Reshaping an antibody against small ribosomal subunit protein bS6

The antibody Fv in this study covers one helix of small ribosomal subunit protein bS6 from Sediminispirochaeta, along with the edge of the neighbouring sheet. The surface mixes lysines and glutamates with hydrophobic side chains. All structures and changes in binding described here are computed predictions, not measurements.

Target sequence: MRTYELTTIFKMSDEEFSKGKEFVSAELEKAGATIKSQEDKGIREFAYPIKKEKRGRYLYLETELNPAKVIDLERAFLLSDSVLKFLFVKKES

Starting antibody: VH: QVQLQQPGAELVKPGASVKLSCKASGYDFDYHYMHWVKQRPGRGLEWIGRIWPYDGYTKYNEKFKSKATLTVDKPSSTAYMQLSSLTSEDSAVYYCARVVSLLIFRIDYWGQGTTVTVSS VL: QAVVTQESALTTSPGETVTLTCRSSTGAVTESYQANWVQEKPDHLFTGLIGGTSNRVPGVPARFSGSLIGNKAALTITGAQTEDEAIYFCALRYNLVTVFGGGTKLTVL

Predicted starting complex, target first:
């Protein structure tokens, strides 16, 4: 188990943001992850559209998970219509 | 409006199986956990398990792992629970409930329950 | 297996403030247990009230509030009304497993 910083970007509407958060939570749960904290970073405008969206809502998470599960999570997020963009960064202890 | 529709009653014989339905409306069915709960007369509530409708991933209370099987039909927005090898101890009211789960676990909406009666 | 304990019955009067409690056999109830409160009225009418300790379900009257008091989760009804007469269940989440308490019958006289 290691700690990761996970930045996720969702569509702006409250409905789509809620839906995207539920998706990320469910995938993290399936991977046996523990969500230690979350922070809503708000809406930000993109320099160029991402999946036809000009703006997105950023959610920052601190999560503990097995490093072997990260590639499966990345694959799931890439295929999702609910997650515009994401980035896992291993947190140095 | 969020609604969870369940049949009112099922009369079944010992040793048989029954498949209970929970038809959801008023929200995005695929992206909310569906939970199932058992209530026996004069007793508390027992959590049976839950299903993630997006891909059918399940988690069960260990007590119910060999008794209950949770499934969904995404096109019809319907969750199912099959109960097998029925005995009198399975006579109860069974509820489906929708849950919000990211960092706040909250059981928001309940079906009206299906009363299962197991009789010889 | 963890046991969740509630008062079996409480009596209050219209206009009074009443507090129901929810105790865990494993120790102090913390925010990580995600305490939920659910109301049961006749006939088997279940309504979610609160989850995540204090997060009210949309549409639930503001007189219902959730908190942690001492080592327990608590549901406080500020200014109880006659229609609040019901059975109230708490639920605690233990590492993705949900455990319900035995329920508190609230009588409003």
């Amino acid at each position: 188990m290691r700690t990761y910083e996970l930045t996720t970007i969702f569509k702006m509407s409250d409905e789509e943001f809620s839906k995207g958060k539920e998706f990320v939570s469910a995938e993290l749960e399936k991977a046996g992850a523990t969500i230690k904290s979350q922070e809503d970073k708000g809406i930000r405008e993109f320099a160029y559209p991402i999946k036809k969206e000009k703006r997105g809502r950023y959610l920052y998470l601190e999560t503990e998970l097995n490093p072997a599960k990260v590639i499966d999570l990345e694959r799931a997020f890439l295929l999702s219509d609910s997650v515009l963009k994401f980035l896992f960064v291993k947190k140095e202890s | 409006q969020v609604q969870l529709q369940q049949p009112g009653a099922e009369l079944v014989k010992p040793g048989a199986s029954v498949k209970l339905s929970c038809k959801a409306s008023g929200y995005d069915f695929d992206y909310h956990y569906m939970h199932w709960v058992k209530q026996r007369p004069g007793r508390g509530l027992e959590w049976i398990g839950r299903i993630w409708p997006y891909d059918g991933y399940t988690k069960y209370n260990e007590k119910f792992k060999s008794k209950a099987t949770l499934t969904v039909d995404k096109p019809s927005s319907t969750a199912y629970m099959q109960l097998s090898s029925l005995t009198s101890e399975d006579s109860a009211v069974y509820y489906c409930a929708r849950v919000v789960s990211l960092l706040i676990f909250r059981i928001d909406y309940w079906g009206q329950g299906t009363t299962v009666t197991v009789s010889s | 297996q963890a046991v969740v304990t509630q008062e079996s019955a409480l009596t209050t009067s219209p206009g009074e403030t009443v507090t129901l409690t929810c105790r865990s056999s494993t120790g102090a109830v913390t925010e990580s247990y995600q305490a939920n409160w659910v109301q049961e009225k006749p006939d088997h009418l279940f309504t979610g009230l609160i989850g995540g300790t204090s997060n009210r379900v949309p549409g639930v009257p503001a007189r219902f509030s959730g908190s942690l008091i001492g080592n327990k989760a608590a549901l406080t009804i500020t200014g109880a009304q006659t229609e609040d007469e019901a059975i109230y269940f708490c639920a605690l989440r233990y590492n993705l497993v949900t455990v319900f308490g035995g329920g508190t019958k609230l009588t409003v006289l």

Residues are numbered sequentially along each chain, not by an antibody scheme. Each variant is built on and compared with the template, the best design so far.

Variant 1. Heavy-chain Ser101Gly with light-chain Gln34Tyr improves predicted binding. Gly101 gives up serine's side-chain hydrogen bond to target Glu22 but keeps the backbone one. Tyr34 reaches the backbone of target Ile35, where glutamine made no steady contact, and heavy-chain Leu102 trades target Lys21 for Leu28, Glu29 and Ile35. The loop may settle better between helix and sheet. Both swaps enter the template.

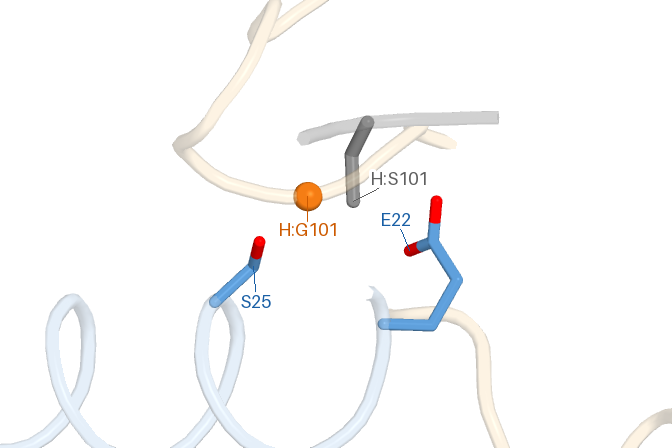
Heavy-chain Ser101Gly beside target Glu22 and Ser25, with the old side chain gray, the new one orange and target residues blue. The close-ups each come from a single predicted structure, whose polar contacts are dashed; a bond that most other predictions lack is treated as absent in the text.

Variant 2. With heavy-chain Tyr33Met and His35Ala, predicted binding is essentially unchanged. Methionine still rests on target Ala26, but loses tyrosine's hydrogen bond to that backbone and its contact with Glu29. Position 35 has no steady contact either way. The hydroxyl appears dispensable, and the template stays.

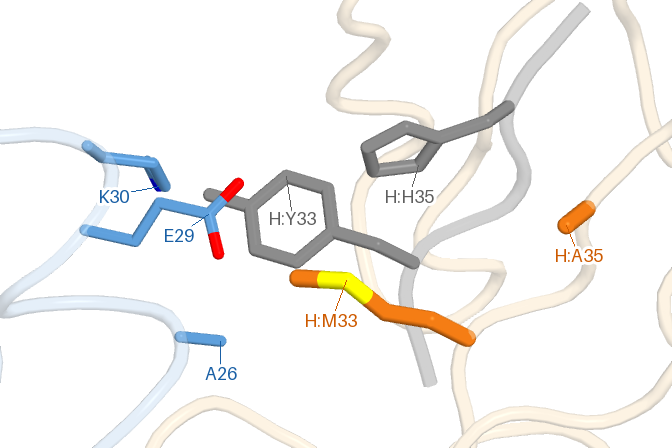
Heavy-chain Tyr33Met and His35Ala with target Ala26, Glu29 and Lys30.

Variant 3. Heavy-chain Tyr54Lys and Tyr57Trp together rank lower. Tryptophan extends the contact with target Lys30 to Glu29. Lysine still touches target Phe23, but a flexible, charged chain is probably a poorer partner for that ring than tyrosine.

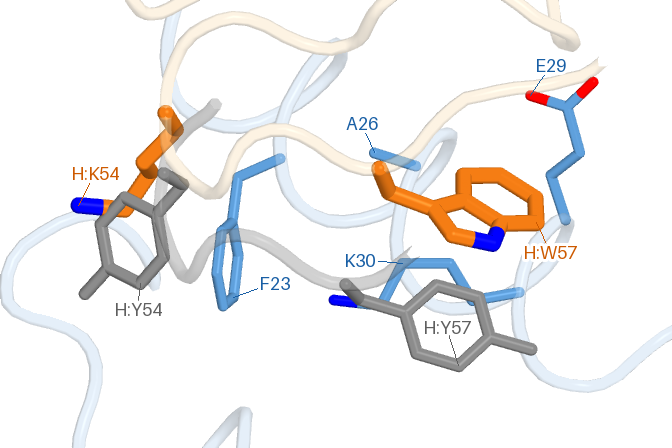
Heavy-chain Tyr57Trp and Tyr54Lys near target Phe23, Glu29 and Lys30.

Variant 4. Combining heavy-chain Arg50Gly and Leu103Val puts the design far behind in the prediction, with no reliable binding arrangement. In the template, Arg50 forms a salt bridge with target Glu29, and Leu103 nestles among target Lys21, Ile35, Gln38 and Leu61. Removing the charge or shortening the leucine could each be costly.

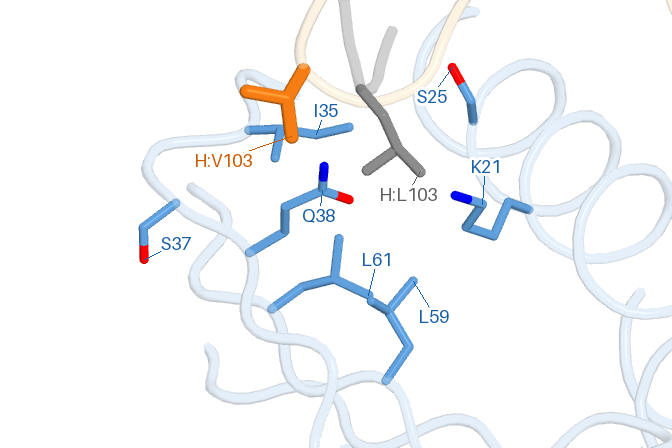
Heavy-chain Leu103Val among target Lys21, Ile35, Gln38 and Leu61.

Variant 5. Heavy-chain Tyr54Arg, Gly101Ser and Leu102Pro rank far lower, and the antibody cannot be placed with confidence. Leu102 had lain across target Ser25, Leu28, Glu29, Ala33 and Ile35. Proline has less reach and constrains the backbone, a plausible cause, although the aromatic partner of target Phe23 disappears too.

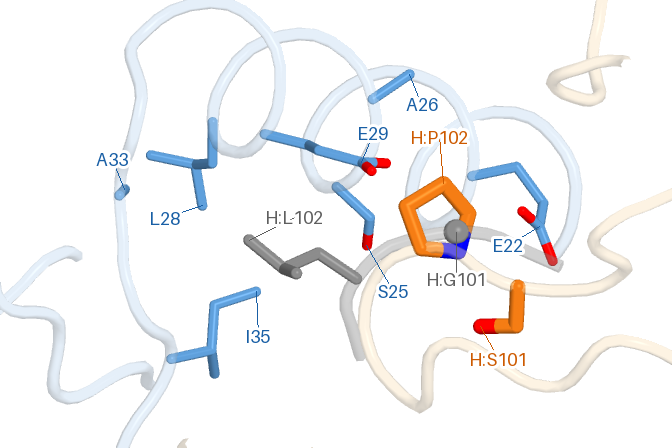
Heavy-chain Leu102Pro and Gly101Ser near target Glu22, Ser25, Leu28 and Ile35.

Variant 6. Pairing heavy-chain Arg50Trp with light-chain Ser32Ala is predicted to destabilize the complex greatly. Tryptophan lies against target Glu29 and Lys30 but cannot form a salt bridge. Since light-chain position 32 only grazes target Thr34 before and after, the lost charge is the likelier explanation.

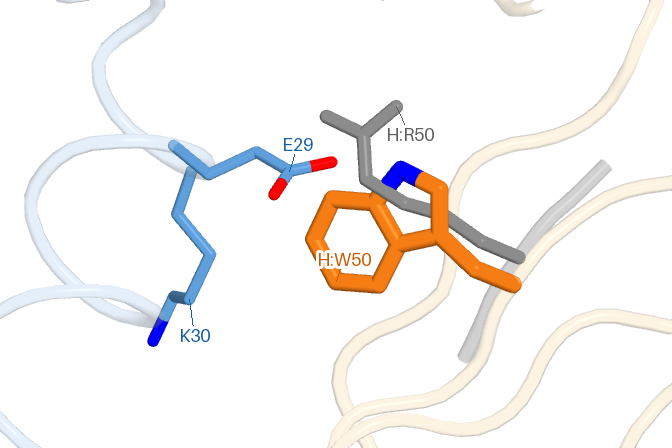
Heavy-chain Arg50Trp facing target Glu29 and Lys30.

Variant 7. With heavy-chain Gly101Gln and light-chain Arg93Glu, predicted binding is sharply reduced and the complex becomes uncertain. Glutamine may crowd the place where glycine's backbone bonds to target Glu22. Arg93 had donated a hydrogen bond to the backbone of target Ala33, a role glutamate cannot fill.

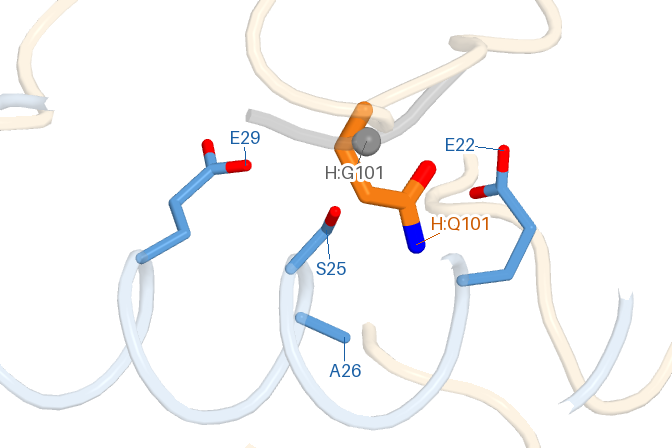
Heavy-chain Gly101Gln, laid onto the earlier design's pose, near target Glu22, Ser25 and Ala26.

Variant 8. Heavy-chain Asp28Gly plus Tyr31Val comes out far behind in the prediction, without a dependable fit. Asp28 had paired with the charge of target Lys19, while Tyr31 covered Lys19 and Phe23. The smaller residues probably leave this end of the helix poorly held.

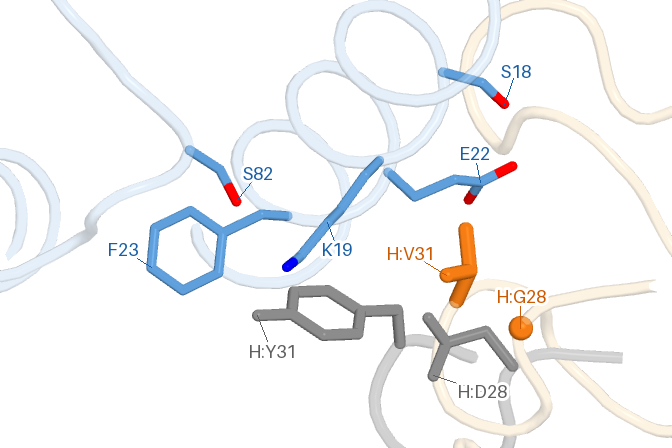
Heavy-chain Tyr31Val and Asp28Gly near target Lys19, Glu22 and Phe23.

Variant 9. Heavy-chain Trp52Ile and Val100Arg, with light-chain Leu96Arg, rank far lower and yield no trustworthy complex. Trp52 had covered target Phe23 and Ala26 and hydrogen-bonded to Glu27. Isoleucine offers neither the broad ring nor the donor, and the arginines add bulk and charge near target Glu22 and Gly32. These effects cannot be separated.

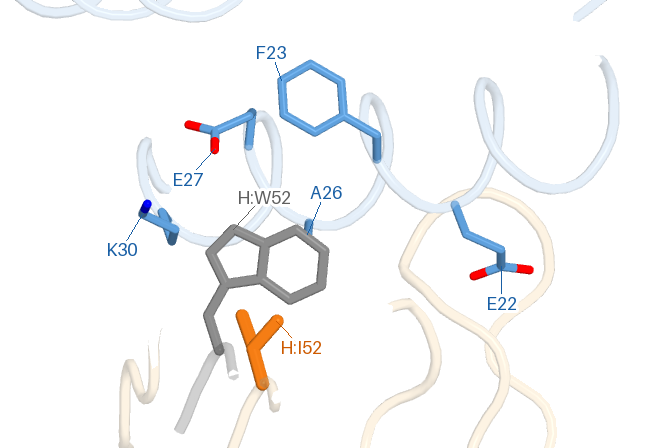
Heavy-chain Trp52Ile beside target Phe23, Ala26 and Glu27.

Variant 10. Heavy-chain Tyr33Phe and Tyr57Trp, with light-chain Thr98Val, leave predicted binding about level. Phe33 keeps target Ala26 without the hydrogen bond, Trp57 spans target Glu29 and Lys30, and Val98 makes no steady contact. Gains and losses may cancel, and no swap is kept.

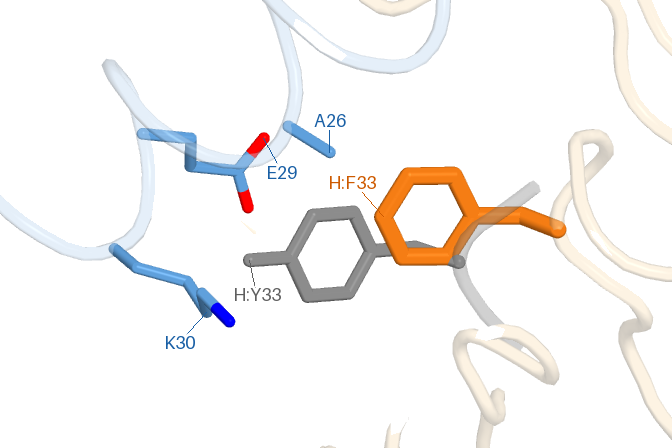
Heavy-chain Tyr33Phe near target Ala26, Glu29 and Lys30.

Variant 11. Predicted binding is reduced by heavy-chain Tyr54Phe and Tyr57Arg with light-chain Leu96Ile. Arg57 gains a salt bridge to target Glu29, but the antibody shifts: heavy-chain Tyr31 and Phe54 both leave target Phe23 for Lys30, and Ile96 loses target Gly32. The new charge pair apparently does not repay the lost packing.

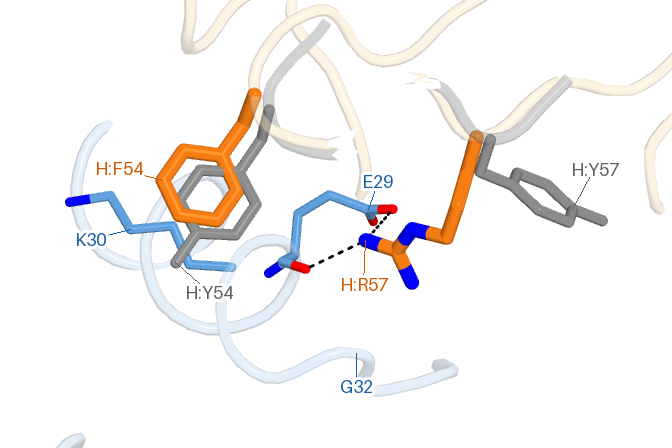
Heavy-chain Tyr57Arg and Tyr54Phe, with the old binder laid onto the new pose, near target Glu29, Lys30 and Gly32.

Variant 12. Heavy-chain Tyr33Asn and Phe105Tyr with light-chain Tyr34Trp make no clear difference to the ranking. Asn33 only brushes target Glu29, Tyr105 loses a marginal contact with it, and Trp34 trades the hydrogen bond to target Ile35 for a glancing touch on Gln38. These positions seem fairly forgiving.

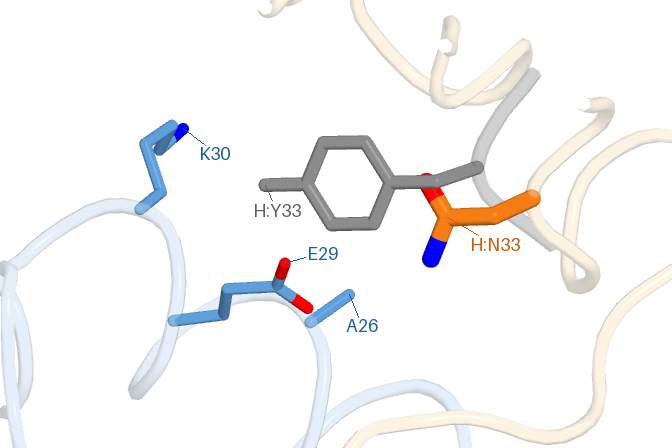
Heavy-chain Tyr33Asn with target Ala26, Glu29 and Lys30.

Variant 13. Heavy-chain Tyr54Arg and Val100Leu, with light-chain Tyr34Gln, come out behind in the prediction. Leu100 lies against target Glu22, which valine hardly reached, but Gln34 loses the bond to target Ile35. Arg54 still meets target Phe23, so, as in variant 3, a positive side chain may suit that ring poorly.

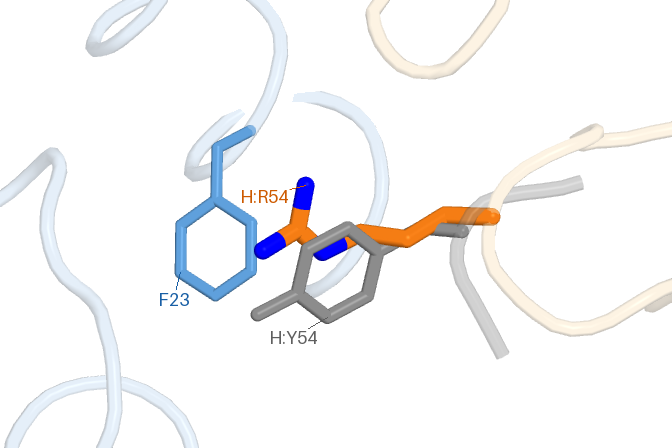
Heavy-chain Tyr54Arg next to target Phe23.

Variant 14. Heavy-chain Tyr57Trp and Val100Leu are predicted to stabilize the complex. Trp57 covers target Glu29 as well as Lys30, and Leu100 reaches target Glu22, while heavy-chain Tyr33 now hydrogen-bonds to Glu29. Larger hydrophobic groups plausibly suit the carbon stems of these charged residues. Both swaps appeared earlier in lower-ranking variants, whose other changes may have masked them, and both now join the template.

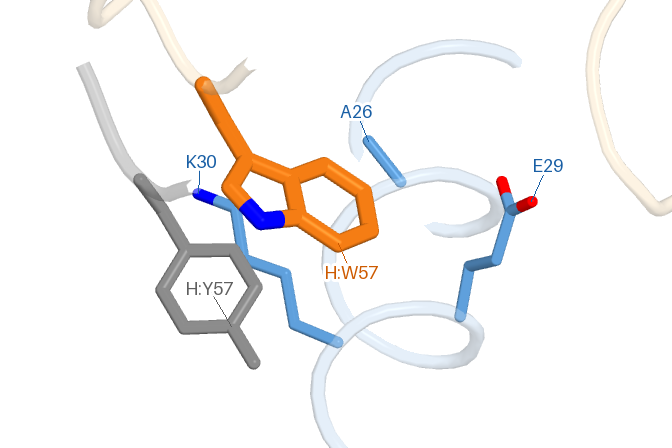
Heavy-chain Tyr57Trp near target Ala26, Glu29 and Lys30.

Variant 15. Heavy-chain Tyr33Gly with Leu103Val greatly reduces predicted binding. Gly33 loses the hydrogen bond to target Glu29. Val103 keeps target Gln38 but no longer reaches Lys21, Ser25, Ile35 or Leu61. Position 33 has tolerated other swaps, which points toward the underfilled pocket, though glycine may also leave a gap.

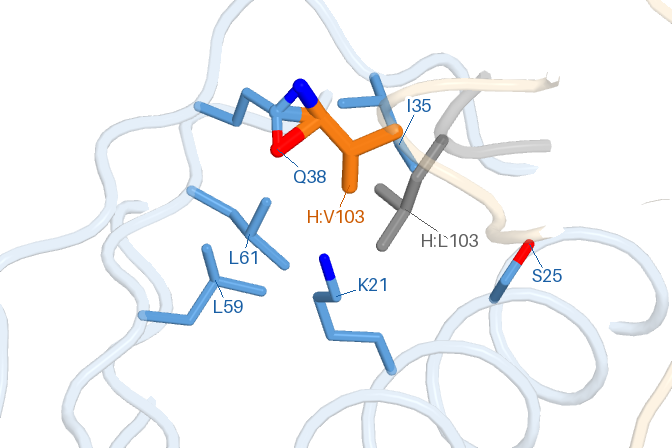
Heavy-chain Leu103Val with target Lys21, Ser25, Ile35, Gln38 and Leu61.

Variant 16. Heavy-chain Tyr31Ala and Leu103Thr rank far lower. Alanine lets go of target Lys19 and Phe23. As the antibody shifts, threonine leaves target Ile35, Gln38 and Leu61 and hydrogen-bonds to Glu22. Polar contacts seem a poor exchange for hydrophobic packing at these sites.

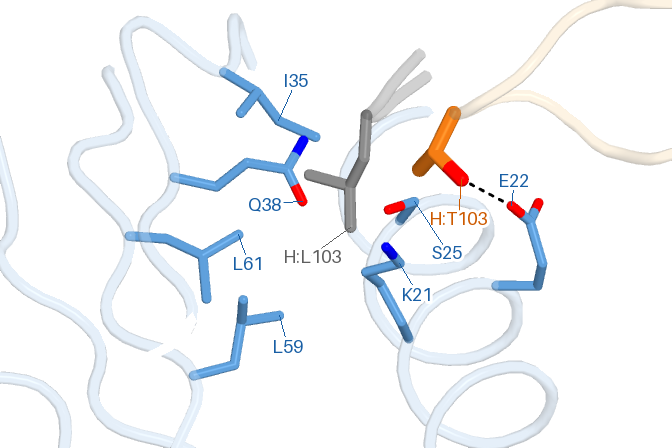
Heavy-chain Leu103Thr near target Lys21, Glu22, Ile35 and Leu61.

Variant 17. Together, heavy-chain Tyr31Pro, Arg50Asn and Tyr54Asn are predicted to destabilize the complex severely. The antibody moves, leaving Pro31 just skimming target Glu22 and Ala26, and Asn54 skimming Phe23. Position 50 is only loosely in touch with target Glu29 before and after, so stripping the rings from around Phe23 may matter more.

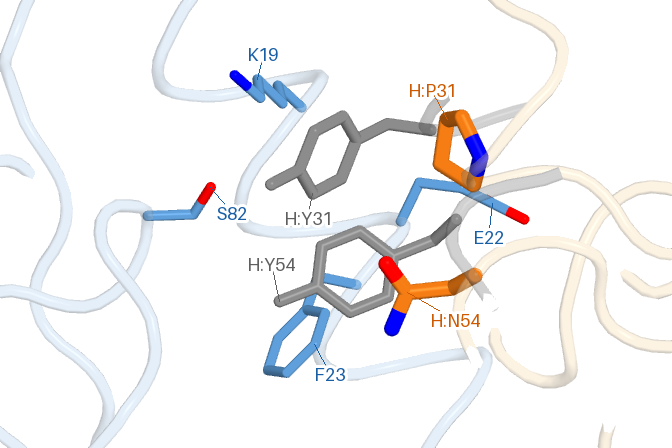
Heavy-chain Tyr31Pro and Tyr54Asn near target Lys19, Glu22 and Phe23.

Variant 18. Heavy-chain Tyr33Phe and Leu103Phe with light-chain Leu96Gln come out ahead in the prediction. Phe103 keeps leucine's contacts and reaches further, to target Val24 and Leu59. Gln96 hydrogen-bonds to the backbone of target Glu29, while Phe33 trades its bond to Glu29 for contact with Ala26. A fuller pocket is a plausible reason, though no swap is isolated. All three are kept.

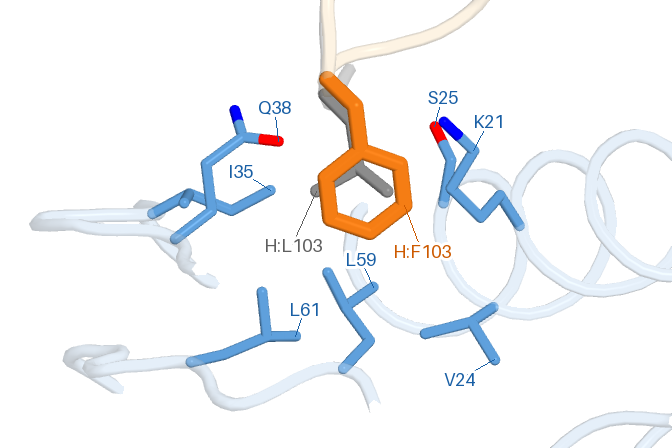
Heavy-chain Leu103Phe among target Lys21, Val24, Ile35, Leu59 and Leu61.

Variant 18 is the best design overall, ranking far higher than the start with a confidently predicted interface. It carries heavy-chain Tyr33Phe, Tyr57Trp, Val100Leu, Ser101Gly and Leu103Phe, plus light-chain Gln34Tyr and Leu96Gln.

Final antibody: VH: QVQLQQPGAELVKPGASVKLSCKASGYDFDYHFMHWVKQRPGRGLEWIGRIWPYDGWTKYNEKFKSKATLTVDKPSSTAYMQLSSLTSEDSAVYYCARVLGLFIFRIDYWGQGTTVTVSS VL: QAVVTQESALTTSPGETVTLTCRSSTGAVTESYYANWVQEKPDHLFTGLIGGTSNRVPGVPARFSGSLIGNKAALTITGAQTEDEAIYFCALRYNQVTVFGGGTKLTVL

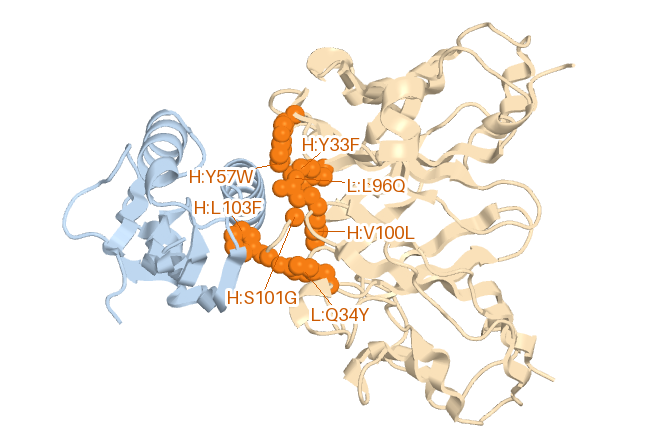
The whole final complex, with the target pale blue, the antibody pale orange and side chains that differ from the start as orange spheres.

The predictions favor a large hydrophobic side chain at heavy-chain 103, filling the target's pocket between helix and sheet around Val24, Ile35, Leu59 and Leu61, with Leu102 alongside and a small residue at 101. Along the helix they favor aromatics: heavy-chain Tyr31, Trp52 and Tyr54 around target Phe23, and Trp57 across Glu29 and Lys30. Target Glu29 also takes polar partners, with salt bridges from heavy-chain Arg50 and light-chain Arg93 and a backbone hydrogen bond from light-chain Gln96. Heavy-chain 33 is more permissive.

Because swaps always came in groups, these preferences are inferences. The predictions argue against shrinking heavy-chain 31 or 103, replacing Arg50, putting proline at 102, or setting a positive charge against target Phe23.